A nanobody against a transposase IS4-like domain

The target was a transposase IS4-like domain-containing protein from an unclassified Sporosarcina.

Target sequence: MQFLLRVRKTFRVETIRAYKPTHPYVKRNNLVSILTRKEICQYIEFVDEEGTTFHLLTNRLDLSETKILETYKNRWYIELFFKWIKQHLRVNHLFSHSPKGIWNQMFITLITFALI

Starting nanobody, numbered sequentially: QVQLVESGGGLVQAGGSLRLSCAASGFIFSESVMAWYRQAPGKEREWVAAIDVGGGGTRYADSVKGRFTISRDNAKNTVYLQMNSLKPEDTAVYYCNVLQRYDDGPILYYWGQGTQVTVSA

Predicted complex (target, then binder):
Amino acid sequence: MQFLLRVRKTFRVETIRAYKPTHPYVKRNNLVSILTRKEICQYIEFVDEEGTTFHLLTNRLDLSETKILETYKNRWYIELFFKWIKQHLRVNHLFSHSPKGIWNQMFITLITFALI
Amino acid sequence: QVQLVESGGGLVQAGGSLRLSCAASGFIFSESVMAWYRQAPGKEREWVAAIDVGGGGTRYADSVKGRFTISRDNAKNTVYLQMNSLKPEDTAVYYCNVLQRYDDGPILYYWGQGTQVTVSA
């Protein structure tokens, strides 16, 4: 079961080896063990352009630092897209309360986002 | 070209001991993290122990802590697993594993063919 998760700063890991990061945004790249997993994992700490720190845990040892960040970034864009939809898909902006009408509003919203 | 050859497995009674060895070639052994995994019949392969390049950074799965000891001999390109106080639940094929990272790339890892350990009640 492959995973790439954001964890809290306080998430308990046991470091096996600390690799020297090579990507400019990566602060830590460690090979770790954790109590709940029967496998060795990779722990990535990175800081984005806005100074936000992310703590990532993955069993995708087959991914480079760059690919891990790209994979997480693509998920982050998806989360921002749904946040934008929630902000712009409000019942009081819709003149239909039927399920069909709500579906049509969501579809138009998705097309509008794709054109921006 | 990476080769890992495990040896030292066998049949042992509960409470007994075994020492597994893994002879390595085809890579820079002294710069690689080494690990042991095991797989019991009908179960997923599970991590057992790992050792850092310097030999001081050892980690163990909770099920084997205090009973198993991982060690390495960089002069002989060999990693060991000393297994004490063996239990029937330790019955499995034990695999040696190397983990390497070069530059920004992925962590490369390779497996041996395994050695059978059978612990009888």

Nothing was measured in the lab, so every structure and outcome here is a computed prediction.

The CDR3 variant D103->T/P106->F underperformed badly in silico. D103 had only grazed the target's T22, while P106 lay against its D62 and L63. Losing proline's rigidity may have unsettled the loop, but the variant could not be placed reliably, and neither mutation was tested alone.

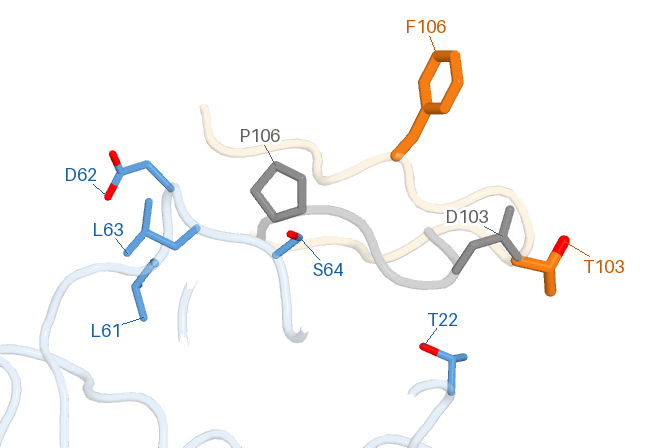
D103->T/P106->F overlaid on the parent's pose near target T22 and L61 to S64, with old side chains gray, new ones orange and target residues blue. The close-ups each come from a single predicted structure, whose polar contacts are dashed; the text counts only contacts that most of the models share.

V33->I/A50->P was predicted to bind far more weakly. V33 in CDR1 had rested on the target's R17 and L31, and A50 in CDR2 on its I16. No dependable complex emerged. Proline removes a backbone hydrogen-bond donor and could have distorted the strand, though the larger isoleucine might also have crowded the site.

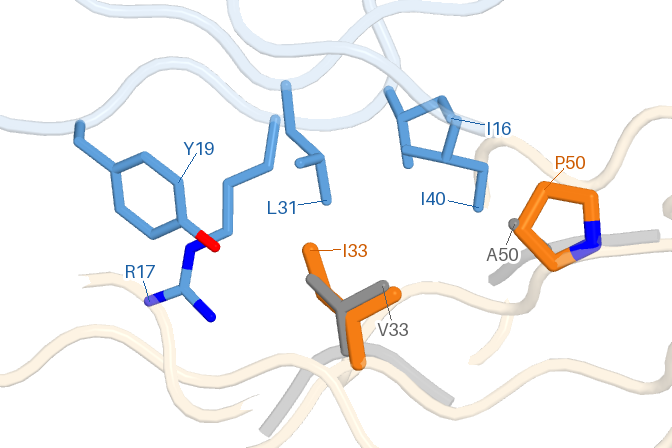
V33->I/A50->P beside target I16, R17 and L31.

In CDR2, A50->G/R59->M was expected to hurt severely. R59 had lain along the target's E14 and I16, forming a salt bridge to E14 and a hydrogen bond to the T15 backbone. Methionine can reproduce neither bond, and glycine lacks the methyl that touched I16. The resulting pose was too uncertain to show which mattered.

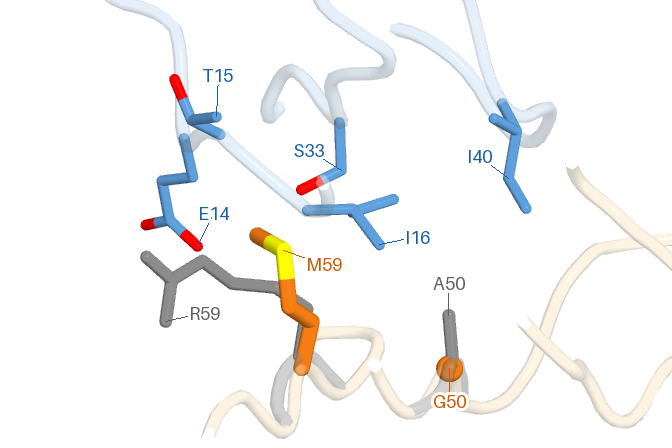
A50->G/R59->M on the parent's pose, with target E14, T15 and I16.

A large drop in predicted binding followed R101->W/D103->L. In CDR3, R101 had leaned on the target's Y19, hydrogen-bonded to T22 and the K20 backbone, and paired with E65. Tryptophan lacks the charge for that polar network, a plausible cause, although D103 changed too and the variant found no convincing pose.

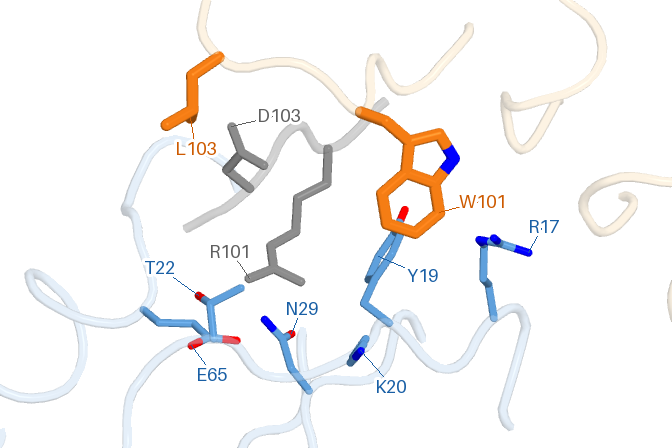
R101->W/D103->L on the parent's pose, with target Y19, K20, T22 and E65.

L99->F, in CDR3, performed about like the parent in silico. Leucine had touched the target's L31 and I40, whereas phenylalanine kept L31 and exchanged I40 for Y19, Q42 and L61. Meanwhile the binder's D104 lost its hydrogen bonds to the target's E65 backbone, perhaps offsetting the broader packing. The parent was retained.

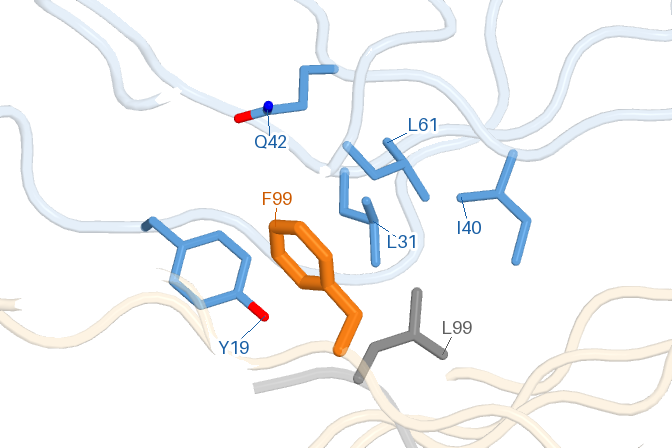
L99->F among target Y19, L31, I40, Q42 and L61.

I107->R was predicted to diminish binding sharply. This CDR3 isoleucine had nestled against the target's Y19, Q42 and L61, with a main-chain hydrogen bond to L61. A long, charged side chain probably suited that largely greasy patch poorly, and the model could no longer settle on a pose.

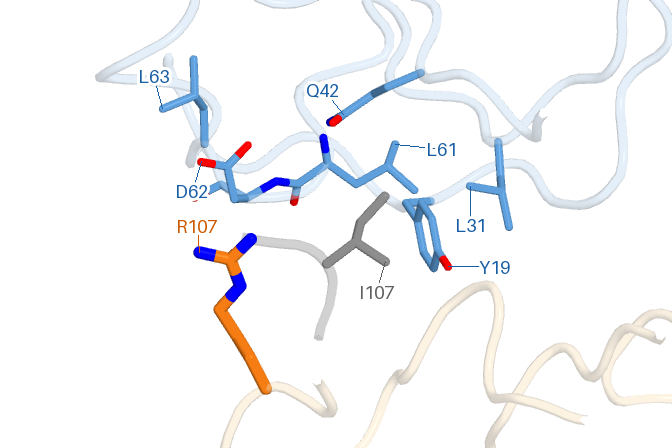
I107->R on the parent's pose, with target Y19, Q42 and L61.

D52->N/R101->Y also fell far below the parent in silico. It neutralized both D52 in CDR2, which had paired with the target's R17, and R101, the partner of target E65. Either lost salt bridge could have contributed, but there was no trustworthy complex to inspect.

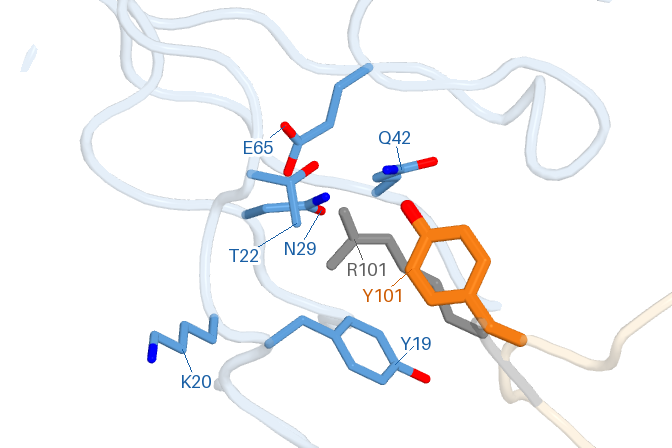
R101->Y on the parent's pose, with target Y19, K20, T22 and E65.

With D104->L, predicted binding was much weaker. The CDR3 aspartate had hydrogen-bonded to the target's T66 and E65 backbone, despite sitting near the like charge of E65. Leucine would relieve that repulsion but offers no polar side-chain bonds, which may have mattered more. Its placement remained unresolved.

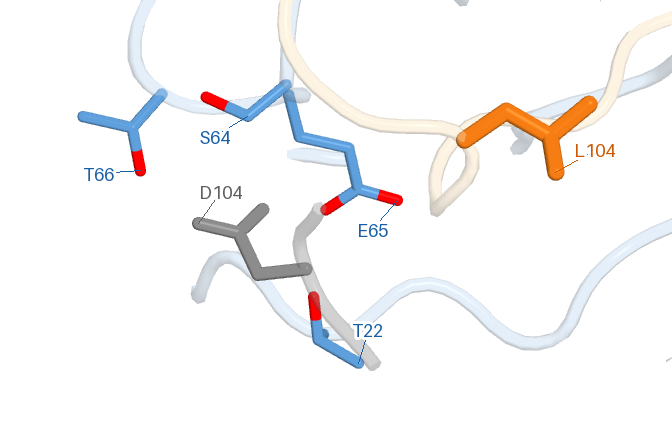
D104->L on the parent's pose, with target S64, E65 and T66.

Next door, G105->T was expected to hurt greatly. The glycine had merely brushed the target's S64, so contacts offer little explanation, and the variant docked unconvincingly. CDR3 may need a backbone conformation here that a branched residue resists.

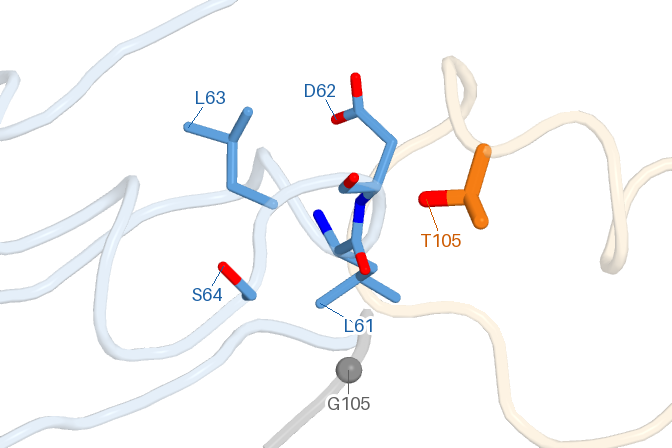
G105->T on the parent's pose, with target L61 to S64.

R59->H/L99->F outperformed the parent in silico. Histidine still lay against the target's E14 and I16, with a hydrogen bond to E14 replacing the salt bridge and the T15 bond gone. F99 contacted the target's Y19, L31 and L61. Since L99->F alone had been neutral, the gain probably came from the compact, polar histidine or from the combination. This variant became the parent.

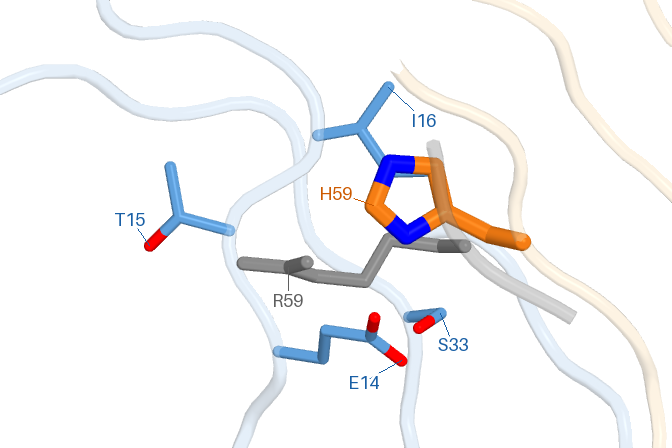
R59->H beside target E14, T15 and I16.

D52->G was predicted to bind more weakly than this new parent. The aspartate had packed and paired with the target's R17, while glycine made no lasting contact. The binder's E31 picked up a backbone hydrogen bond to R17, and V33 reached target I16, but these apparently could not replace the charge pair.

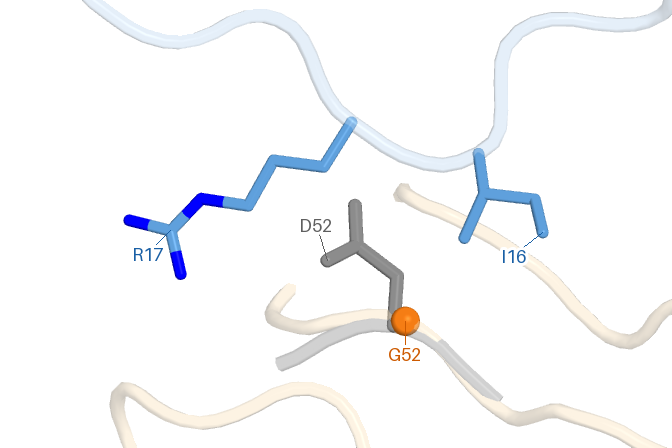
D52->G near target I16 and R17.

V53->W/R101->P underperformed by a wide margin in silico. In this parent, V53 in CDR2 touched the target's R17, and R101 lay against its Y19 and N29. Tryptophan's bulk or proline's constraint on CDR3 could have been responsible. Without a credible pose, that remained conjecture.

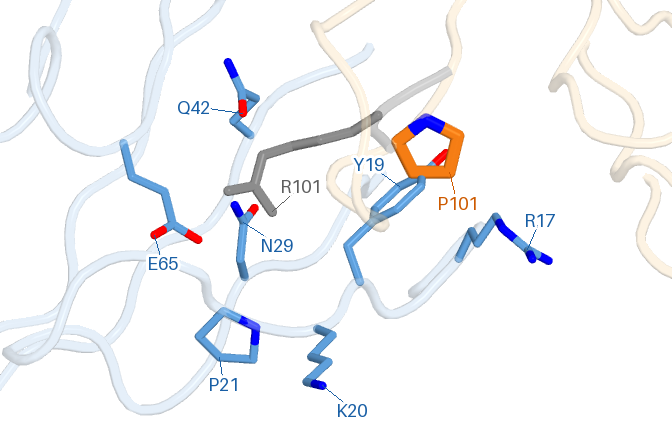
R101->P on the parent's pose, with target Y19, K20 and N29.

Y109->Q, in CDR3, was predicted to boost binding. Tyrosine had covered the target's L61 and D62, while glutamine touched only L61. Elsewhere A50 regained target I16, F99 traded target Y19 for I40, and D104 met target T22. The slimmer side chain may have let the nanobody seat better, and the mutation was carried forward.

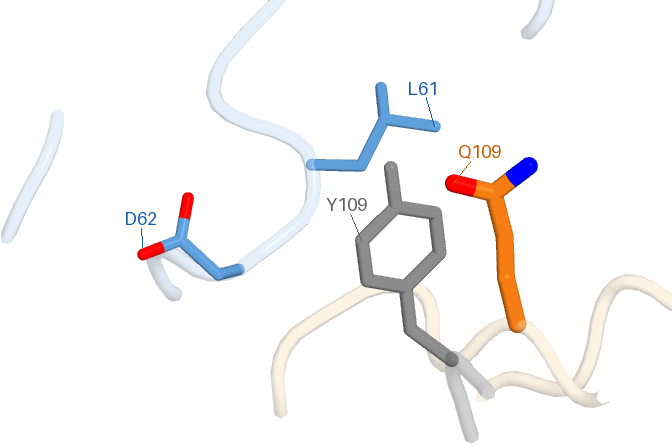
Y109->Q beside target L61 and D62.

For V33->Y/R101->W, the prediction was far weaker binding. V33 had sat against the target's R17 and L31, and in this parent R101 again engaged target Y19, K20, T22 and E65. Aromatic rings could have crowded either site, besides removing the arginine's charge, but no clear binding mode was found.

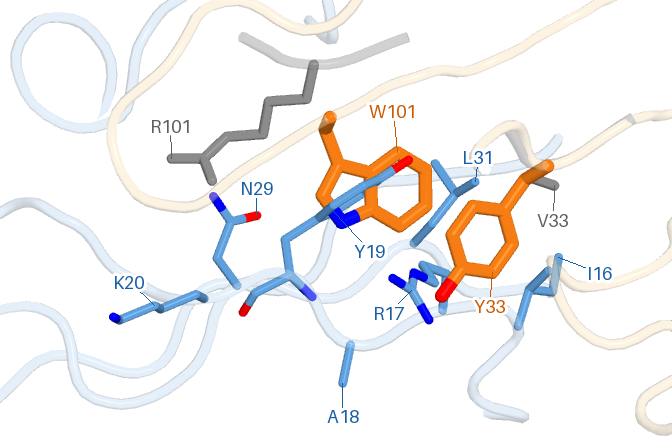
V33->Y/R101->W on the parent's pose, with target R17, Y19, K20 and L31.

F99->W/Q109->V was expected to hurt considerably. Tryptophan touched the same target residues as phenylalanine, L31, I40 and L61, while valine hardly reached L61. The framework's Y37 even gained a hydrogen bond to the target's I40 backbone. These modest changes did not readily explain so large a drop.

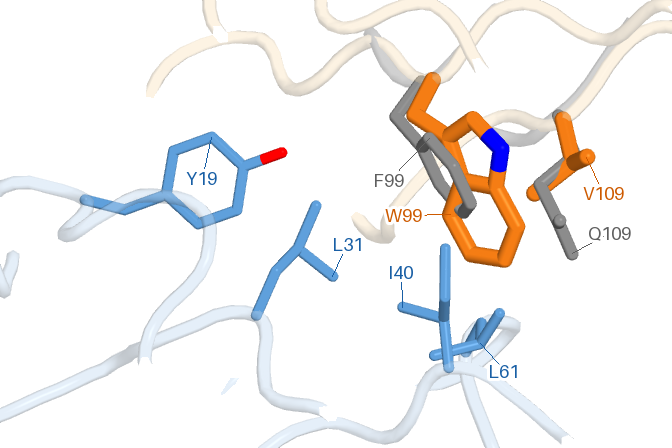
F99->W/Q109->V with target L31, I40 and L61.

R101->S underperformed in silico. Serine kept contact with the target's Y19 but lost the bonds to K20 and T22 and the salt bridge to E65. As a single mutation, it gave the cleanest evidence that arginine's reach and charge were useful here.

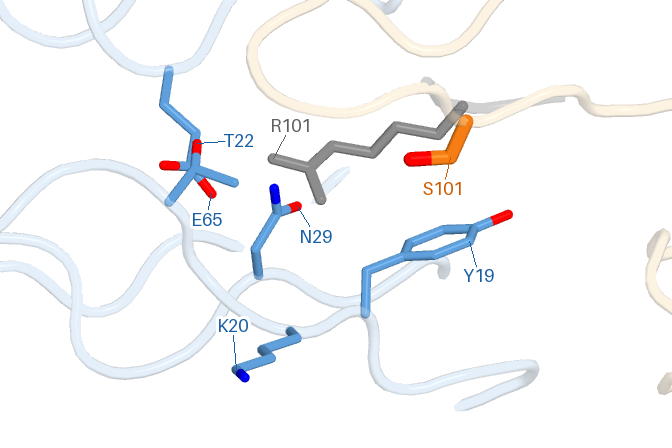
R101->S with target Y19, K20, T22 and E65.

A50->L/I107->V was predicted to diminish binding substantially. L50 added the target's I40 to its I16 contact. V107 kept target Y19 and the main-chain bond to L61, but no longer packed against L31, Q42 or L61. An underfilled site at 107 or crowding at 50 could each account for the result.

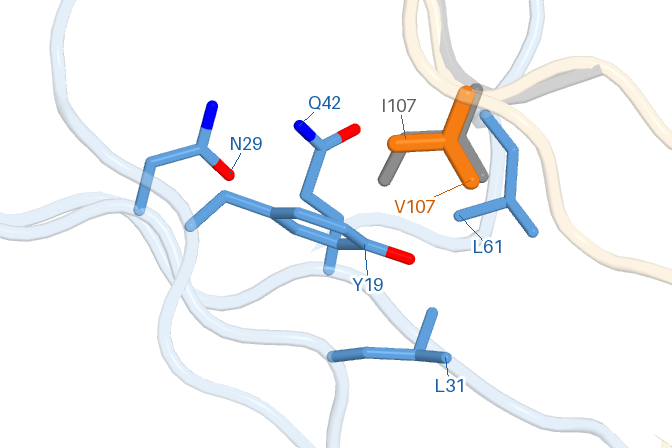
I107->V among target Y19, L31, Q42 and L61.

A35->I, in CDR1, was predicted to bind more weakly. Like alanine, isoleucine only skimmed the target's I40, while R101 lost its hydrogen bond to target T22 and Q109 slipped off target L61. The added bulk may have shifted CDR3 without supplying useful packing.

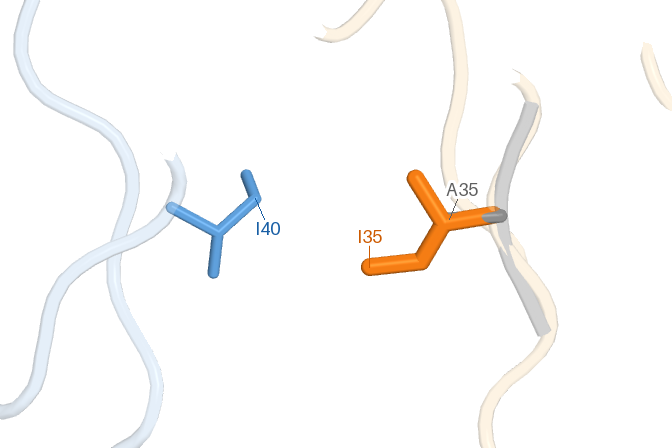
A35->I near target I40.

The best design overall carried R59->H/L99->F/Y109->Q. It far outperformed the starting nanobody in silico, although its interface was predicted with only moderate confidence.

Final sequence: QVQLVESGGGLVQAGGSLRLSCAASGFIFSESVMAWYRQAPGKEREWVAAIDVGGGGTHYADSVKGRFTISRDNAKNTVYLQMNSLKPEDTAVYYCNVFQRYDDGPILQYWGQGTQVTVSA

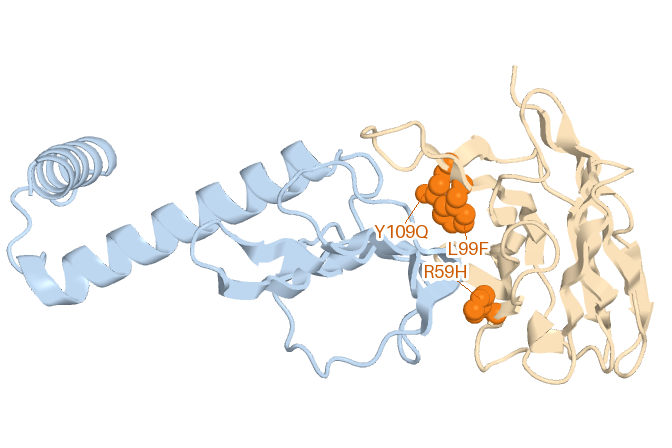
The final complex, with the target pale blue, the binder pale orange and side chains that differ from the start as orange spheres.

The predictions favored a hydrophobic center flanked by well-matched polar contacts. On the binder, I107 and either phenylalanine or leucine at 99 covered the target's patch around Y19, L31, I40 and L61. Framework W47, never varied, lay on target S33, E39 and I40 and bonded to the K38 backbone. Around these, the models preferred an acid at 52 for target R17, arginine at 101 for target K20, T22 and E65, and histidine at 59, alongside F99, for target E14. Glutamine was favored over tyrosine at 109, beside target L61.

The predictions argued against a positive charge at binder position 107, leucine at 104, extra bulk at 35, replacing G105, and stripping the charged side chains from 52 or 101. They also leaned toward keeping V33, A50, V53, D103 and P106, more tentatively, because those residues were only ever changed in pairs.